The surface this binder covers is a largely hydrophobic face formed by several target helices, with a loop and short strands alongside. The helices present leucine, isoleucine and phenylalanine side chains, while the loop and strands offer hydroxyls and exposed backbone. The target is MnhE, a subunit of a multicomponent Na+:H+ antiporter from Rhodobacterales, and the binder is a two-helix miniprotein of 64 residues.

Target sequence: MNGFLFNLLLAFAWAAMTGDYSLGSIATGAVLGFVALWLSQPLTGIDRLYFKRLYRITYLALFFLWELILSSIKVAWDVIRPVPRNNPALIDIPLTVKNDFEILLLTNLISLTPGTLSVDVSEDRETLIVHAMFADDPDALRKDIKDGFERLIMGVFET

Starting binder sequence: SKIEALERLLDHHYGAAFEIMPKLAAILFEDDEEVKEELIEEAREEYEKIIEKQFKLWKELKSQ

A model of the two together, with the target as the first chain:
Amino acid sequence: MNGFLFNLLLAFAWAAMTGDYSLGSIATGAVLGFVALWLSQPLTGIDRLYFKRLYRITYLALFFLWELILSSIKVAWDVIRPVPRNNPALIDIPLTVKNDFEILLLTNLISLTPGTLSVDVSEDRETLIVHAMFADDPDALRKDIKDGFERLIMGVFET
Amino acid sequence: SKIEALERLLDHHYGAAFEIMPKLAAILFEDDEEVKEELIEEAREEYEKIIEKQFKLWKELKSQ
């Protein structure tokens, strides 16, 4: 059984037992279910990868939300200024991820952060082409993406 | 106005994030390879719609 599905079932079981289907109650049930599954994993046969992957996905999601907020502030600040200080450019980033879904996930997360104008993948799937609003230091931007989103995505798919 | 265009752009980014992230999460936890491939194609189609609108909103902001 998929550990995520089992955790979700436990969250709804908690909500049903309390009679409270609020988001807070479901979240509480999810946390309690996670702890219960983690403590019982040798007995249930749930894949140990569930807990490792859940941790890494959670961290990736939090990292993305943090970047979303910071980028929103940067874009809003640039728009409010009397004289914009953006320097848009196309930046080539060598891809380490090769799997189609990993590439899809990477492109989605980069594109959804404000300040990214477009994201494209080269025909040979070796290079990510990012049209960024704030490209004053292309090496720093390249490093941020590779050490941030790409590294975290690779961590999600490690066994 | 410029502020209104910015607001629309940011609303789109946040709305799109909340729309696509559950789809990506579902793919990450799906064990059936046929269902997973179907979900990936759905996510790819949704991504293309999201990017098309994002680019349109960016152009509107620039035109202000």
């Amino acid at each position: 059984m998929n550990g995520f599905l089992f955790n979700l079932l436990l969250a709804f079981a908690w909500a049903a037992m309390t009679g409270d289907y609020s988001l807070g109650s479901i979240a509480t049930g999810a946390v309690l279910g996670f702890v219960a599954l983690w403590l019982s994993q040798p007995l249930t046969g749930i894949d140990r990868l569930y807990f490792k992957r859940l941790y890494r996905i959670t961290y990736l999601a939090l990292f993305f939300l943090w970047e979303l907020i910071l980028s929103s502030i940067k874009v809003a600040w640039d728009v409010i200024r009397p004289v914009p200080r953006n320097n848009p450019a196309l930046i080539d980033i060598p891809l380490t991820v090769k799997n189609d879904f990993e590439i899809l996930l990477l492109t989605n997360l980069i594109s959804l952060t404000p300040g990214t104008l477009s994201v494209d993948v080269s025909e040979d799937r070796e290079t990510l082409i990012v049209h960024a609003m704030f490209a004053d230091d292309p090496d720093a931007l390249r490093k941020d993406i590779k050490d941030g989103f790409e590294r975290l995505i690779m961590g999600v798919f490690e066994t | 106005s410029k502020i209104e265009a910015l607001e629309r752009l940011l609303d789109h980014h946040y709305g799109a994030a909340f729309e696509i992230m559950p789809k990506l999460a579902a793919i990450l936890f799906e064990d059936d390879e046929e269902v997973k491939e179907e979900l990936i194609e759905e996510a790819r189609e949704e991504y293309e719609k999201i990017i098309e609108k994002q680019f349109k909103l960016w152009k509107e902001l620039k035109s202000q």

All structures and binding effects here are computed, not measured, and may be mistaken. Each trial makes substitutions in the incumbent, the best binder so far, and is judged against it.

Trial 1 makes F29→L in the binder's first helix, where the phenylalanine lies against target L54 and I57. The modelled interface is essentially unchanged. Leucine keeps I57 but loses L54, and neighbouring binder L28 gains contacts with target R53 and L105. A smaller hydrophobic side chain seems adequate here, but the starting design remains the incumbent.

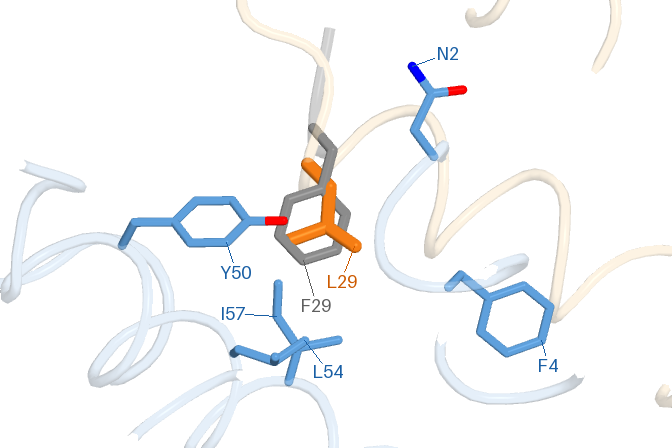
F29→L near target Y50, L54 and I57, with the old side chain gray, the new one orange and target residues blue. Throughout, dashed lines are the polar contacts of just the one model drawn; a bond that most other predictions lack is treated as absent in the text.

Trial 2 makes L24→K/F29→M. Binder L24 sits against target F101, L105 and N108, and F29 against target L54 and I57. The variant is a poorer predicted binder and cannot be placed reliably on the target. A charge introduced into a mostly nonpolar patch is the likelier culprit, although the methionine is never tested separately.

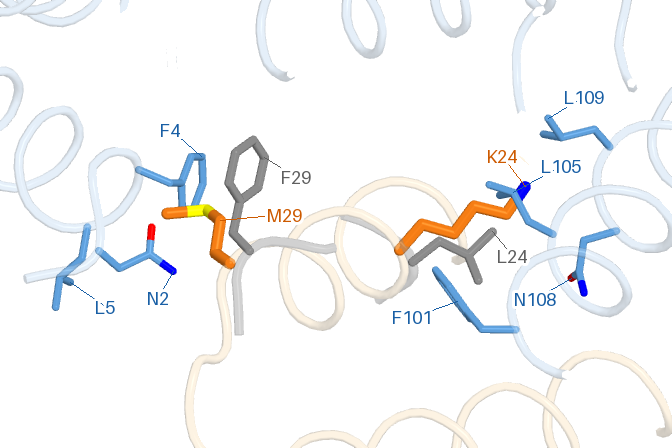
L24→K/F29→M, overlaid on the earlier pose, with target F101, L105 and N108.

In trial 3, F29→Q/F55→W replaces the ring resting on target L54 and I57, along with a second-helix ring that only grazes target L117. The modelled interface deteriorates sharply, and no dependable binding pose emerges. A polar amide may suit the aliphatic patch badly, or tryptophan may be too bulky beside the strand.

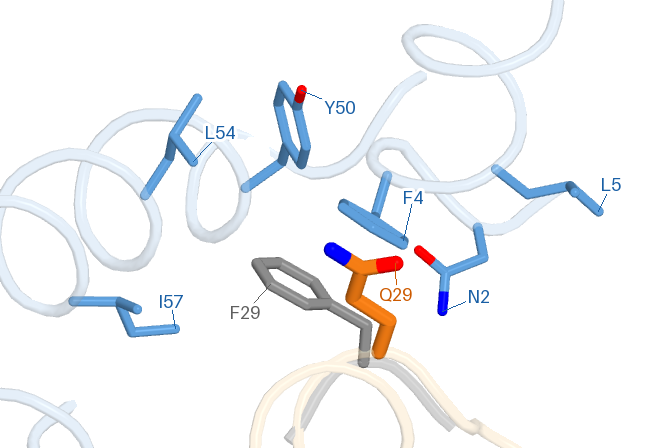
F29→Q, overlaid on the earlier pose, near target Y50, L54 and I57.

Trial 4 tests L6→P, at a first-helix leucine touching target A76 and V79. This gives a poorer predicted binder whose position is uncertain. Proline has no backbone NH for helical hydrogen bonding, so it probably disturbs the helix as well as removing leucine's reach.

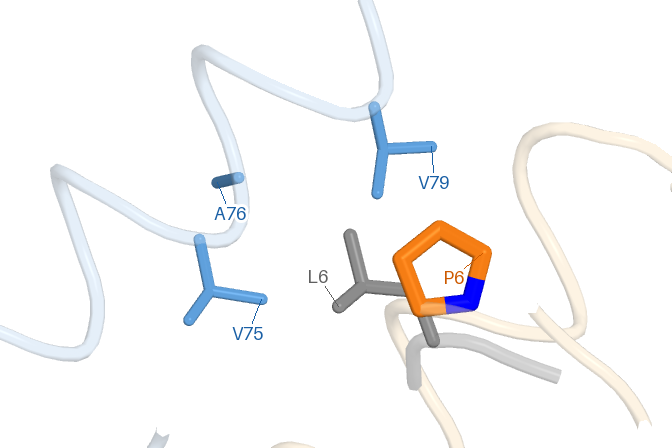
L6→P beside target V75, A76 and V79.

Trial 5 makes Y47→K/Q54→N in the second helix. The tyrosine contacts target T107 and N108 and hydrogen-bonds to S111, while the glutamine bonds to the backbone of target S111 and T116. The modelled interface improves, and this variant becomes the incumbent. Lysine keeps T107 and N108 but gives up S111. Asparagine preserves the backbone bonds and also touches target L117. Elsewhere, binder I20 and I50 meet target L112, and binder I51 meets target S118. Slimmer side chains may let the helix settle closer, though neither substitution can take the credit alone.

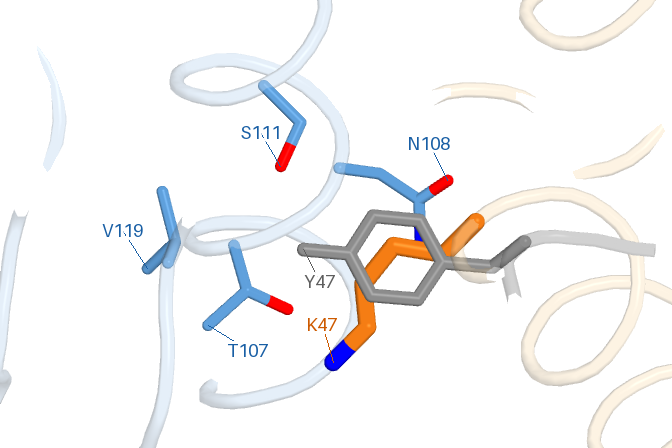
Y47→K with target T107, N108 and S111.

Trial 6 makes L10→R/I40→E. Binder L10 rests on target S72 and P114, and binder I40 on target F101 and L104. The result is a much poorer predicted binder, with no trustworthy pose. Both substitutions put a charge where a hydrocarbon covered the target, and the cost of shedding water from either could explain the loss.

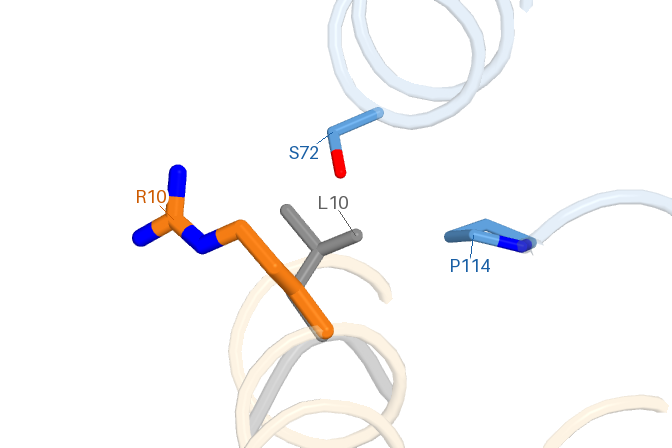
L10→R, overlaid on the earlier pose, beside target S72 and P114.

In trial 7, H13→I/I40→W changes a histidine that bonds to the backbone of target L112 and touches P114, plus the isoleucine on target F101 and L104. The modelled interface deteriorates severely, leaving the binder's placement unresolved. Isoleucine cannot make the histidine's hydrogen bond, and tryptophan may crowd position 40. Either could be responsible.

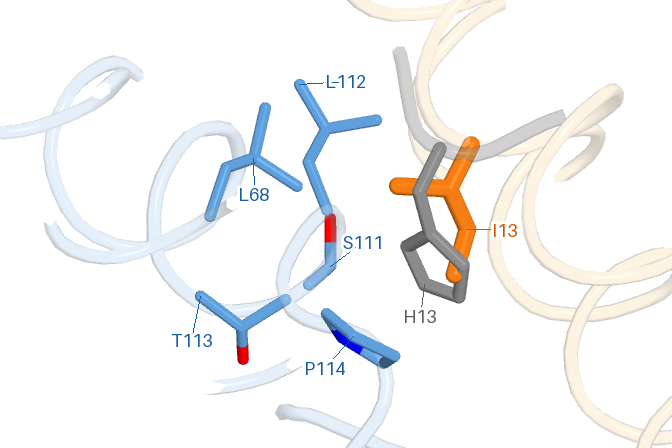
H13→I near target L112, T113 and P114.

Trial 8 combines L10→E/Y14→H. The leucine touches target S72 and P114, while the tyrosine, one turn along, lies on target L68 and hydrogen-bonds to S72. This is a far poorer predicted binder, and its new contacts cannot be read with confidence. Making both residues more polar plausibly strips the hydrophobic cover from around that serine.

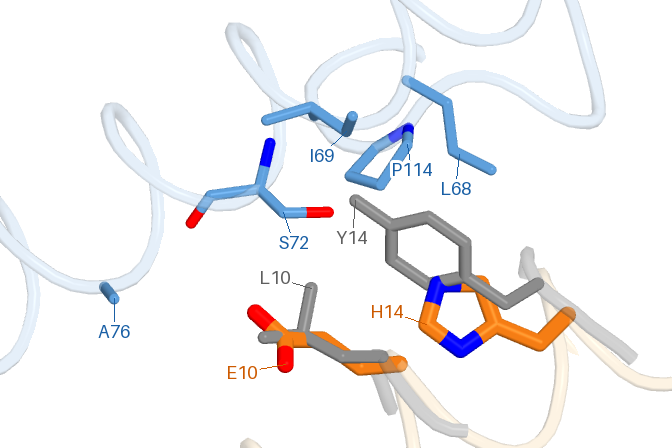
L10→E/Y14→H with target L68, S72 and P114.

Trial 9 makes I51→V/N54→L. The isoleucine touches target S118, and the asparagine bonds to the backbone of target S111 and T116. The modelled interface deteriorates. Valine still reaches S118, but leucine only brushes S111 and makes neither bond. Binder F55, W58 and K62 also lose contacts with target L117, M133 and N86, respectively. Since both glutamine and asparagine bond to backbone from position 54, losing the amide is the likelier cause.

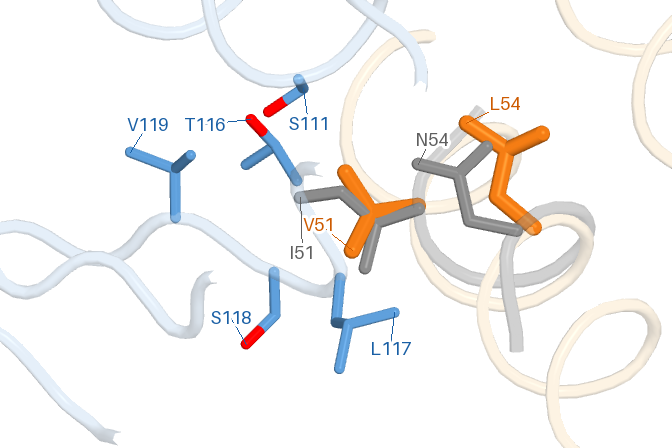
I51→V/N54→L beside target S111, T116, L117 and S118.

Trial 10 makes I20→Q/F55→Y. In the incumbent, I20 touches target L112, and F55 lies against target L117 and S118. A better predicted binder results and takes over as the incumbent. Glutamine keeps the L112 contact, while tyrosine only skims L117. Binder M21 gains target L65 and binder L24 gains target N108, although binder K62 loses its bond to target N86. Added polarity may suit these partly polar surroundings, but the contacts do not clearly explain the gain or assign it to either substitution.

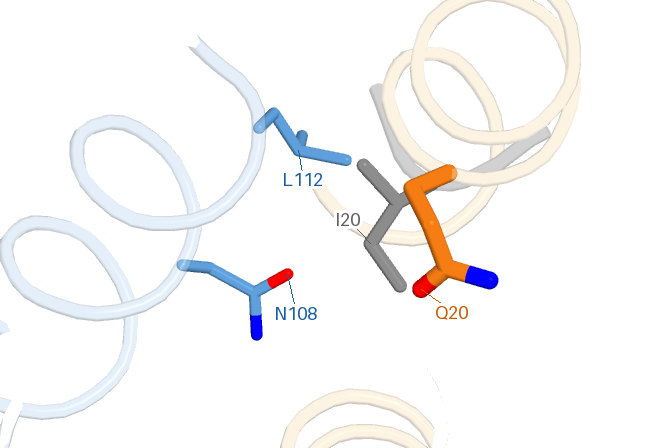
I20→Q near target N108 and L112.

Trial 11 tests K2→I at the start of the first helix, where the lysine touches target V79. The variant is neither a better nor a poorer predicted binder, so the incumbent stands. Isoleucine touches the same valine, and far along the chain binder N54 and Y55 gain hydrogen bonds to target L117 and S118. Lysine's hydrocarbon stem probably already supplies what V79 needs.

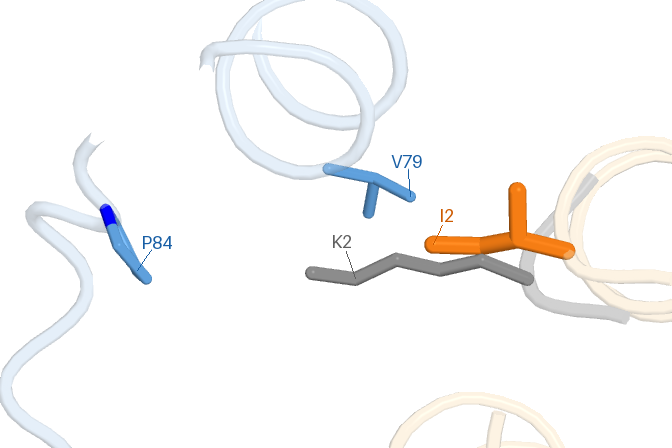
K2→I with target V79 and P84.

In trial 12, L9→Y enlarges a residue that makes only glancing contact with target V75. The modelled interface holds level, and the substitution is not kept. Tyrosine reaches target V75 and P114 and bonds to the backbone of G115. Binder Y55 engages target L117 and S118 more fully, but binder N54 loses its bond to target T116. These gains and losses may cancel, so a new hydrogen bond need not mean a better design.

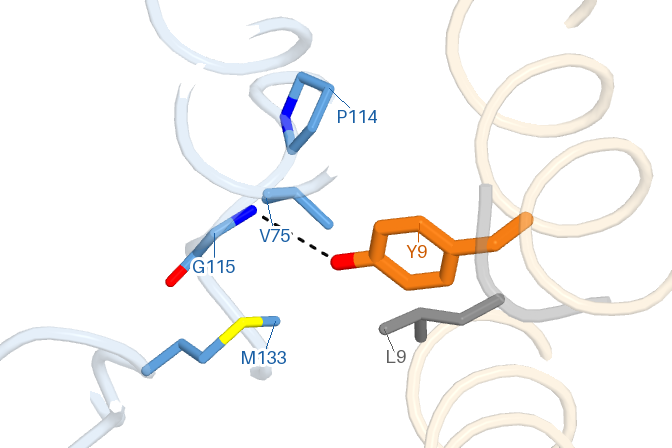
L9→Y near target V75, P114 and G115.

Trial 13 makes L10→E/Q20→Y, replacing the leucine on target S72 and P114 and the glutamine on target L112. The modelled interface deteriorates greatly. Glutamate hydrogen-bonds to S72 but abandons P114. Tyrosine keeps L112 and bonds to target N108, while binder M21 loses target L65. Every variant with a charge at position 10 fares badly, which suggests that a hydrogen bond cannot replace the leucine's packing, though each carries another substitution too.

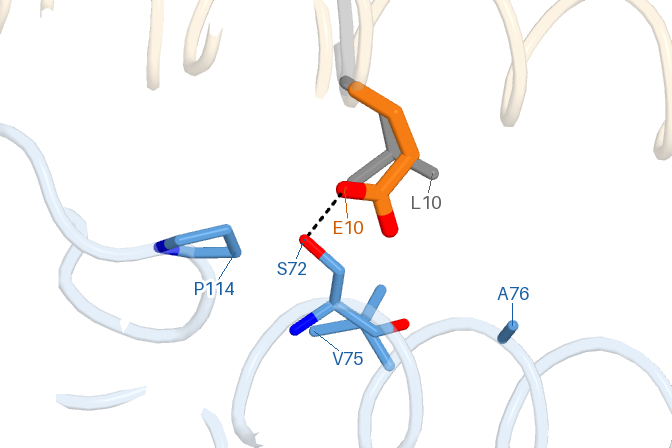
L10→E beside target S72, A76 and P114.

Trial 14 tests R44→L, at a second-helix arginine lying against target L104. It yields a much poorer predicted binder, with no reliable docking position. Pairing leucine with leucine looks reasonable, and the contacts do not explain the loss. Arginine's length or charge may matter, perhaps to the binder's own fold.

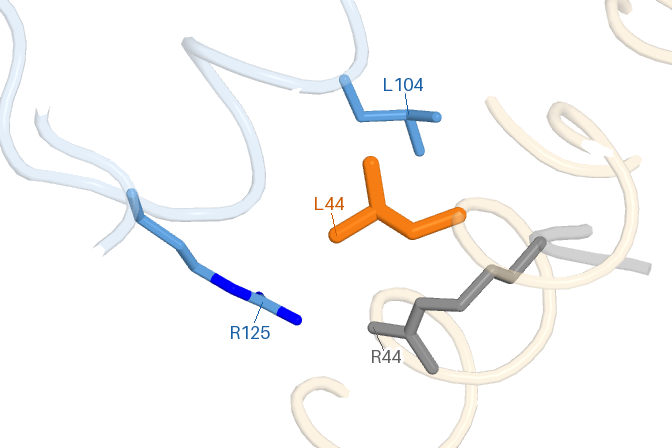
R44→L with target L104 and R125.

Trial 15 makes L28→V near the end of the first helix, where the leucine meets target I57, F101 and F157. The modelled interface improves, making this the new incumbent. Valine keeps both phenylalanines and trades I57 for target R53. Binder F18 gains target L65, binder F29 also reaches R53, and binder N54 bonds to the backbone of target L117, while binder Q20 leaves target L112. As the only substitution, valine earns the credit, probably because its shorter side chain lets the helix seat more snugly.

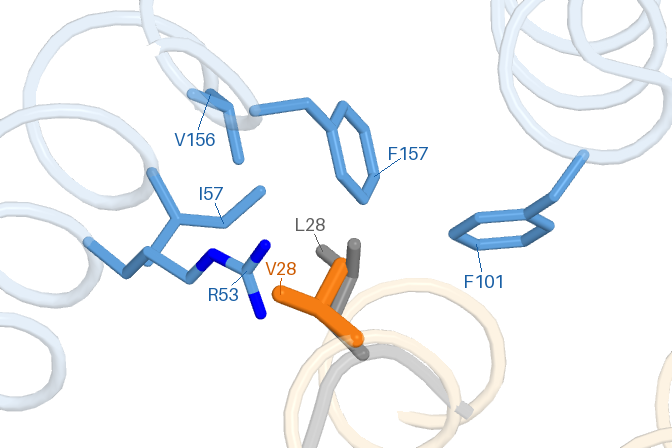
L28→V among target R53, I57, F101 and F157.

Trial 16 makes K2→R/A25→V. The lysine touches target V79, and the alanine hardly reaches target I57. As a predicted binder the variant is on a par with the incumbent, which stays. Arginine adds a bond to the V79 backbone and valine presses against I57, but binder F18 loses target L65, and binder M21 loses target F64 and L65. Extra bulk at position 25 may lift the middle of the helix.

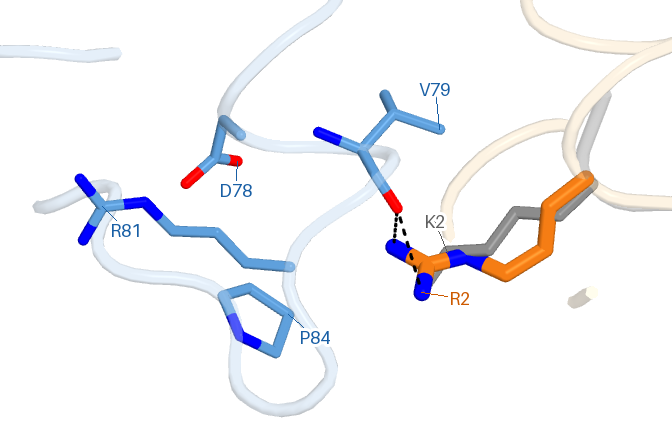
K2→R near target D78, V79 and R81.

Trial 17 tests Y14→S, replacing the ring that covers target L68 and hydrogen-bonds to S72. The modelled interface deteriorates drastically, and the pose is no longer dependable. Serine retains a hydroxyl but lacks the ring's reach and surface. Together with the histidine variant, this suggests that the position needs a large aromatic side chain.

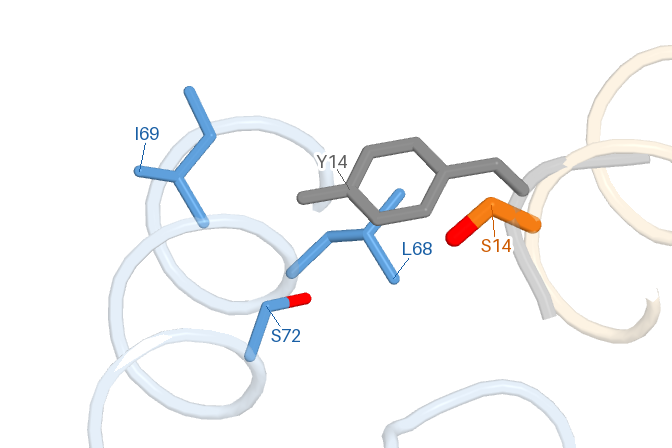
Y14→S, overlaid on the earlier pose, with target L68, I69 and S72.

Trial 18 makes E7→K/A25→V. The glutamate has no consistent target contact, and the alanine just skims target I57. The modelled interface shows no real change, so neither substitution is kept. Lysine likewise finds no steady partner, while valine meets target F4 and I57. Binder F18 and M21 lose the same contacts as in trial 16, supporting the idea that valine trades packing in one place for packing in another.

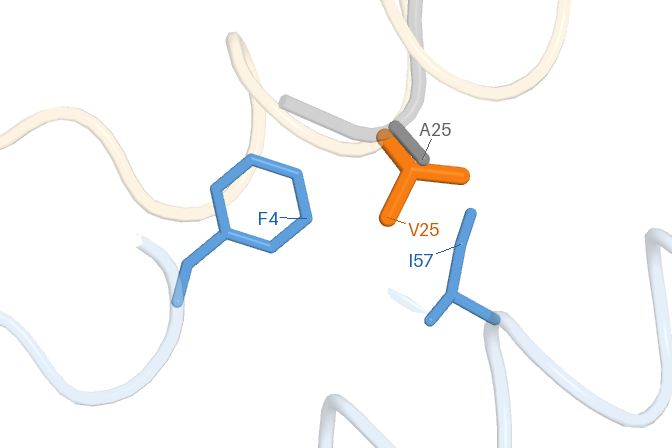
A25→V beside target F4 and I57.

The best design overall is the incumbent from trial 15, carrying I20→Q/L28→V/Y47→K/Q54→N/F55→Y. It is a far better predicted binder than the starting design, and its interface is modelled with confidence.

Final binder sequence: SKIEALERLLDHHYGAAFEQMPKLAAIVFEDDEEVKEELIEEAREEKEKIIEKNYKLWKELKSQ

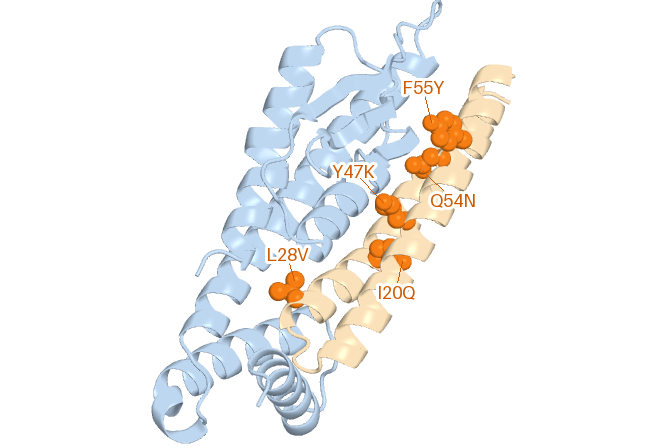
The final complex, with the target pale blue, the binder pale orange and side chains that differ from the start shown as orange spheres.

For this target, the predictions favor a hydrophobic stripe along the binder's first helix: L6 against target A76 and V79, L10 against P114, M21 against F64 and L65, and L24 against L105. Position 28 does better with compact valine beside target F101 and F157, and position 29 accepts phenylalanine or leucine against target I57. Binder Y14 supplies both a ring for target L68 and a hydroxyl for S72, while binder H13 bonds to the backbone of target L112.

On the second helix, the predictions favor keeping I40 and R44 beside target L104, with polar groups facing the loop and strands. These include K47 at target T107, an amide at position 54 for the backbone of target S111, T116 and L117, and Y55, which in the final model bonds to target S118 and H131. Much of this evidence comes from paired substitutions, so it is firmest for positions 14, 28 and 44. Binder positions 2, 7, 9 and 25 tolerate the changes tried without benefit. The changes to avoid are charges in the hydrophobic stripe, proline in the first helix, a small residue in place of Y14, and nonpolar replacements for side chains that bond to the target's backbone.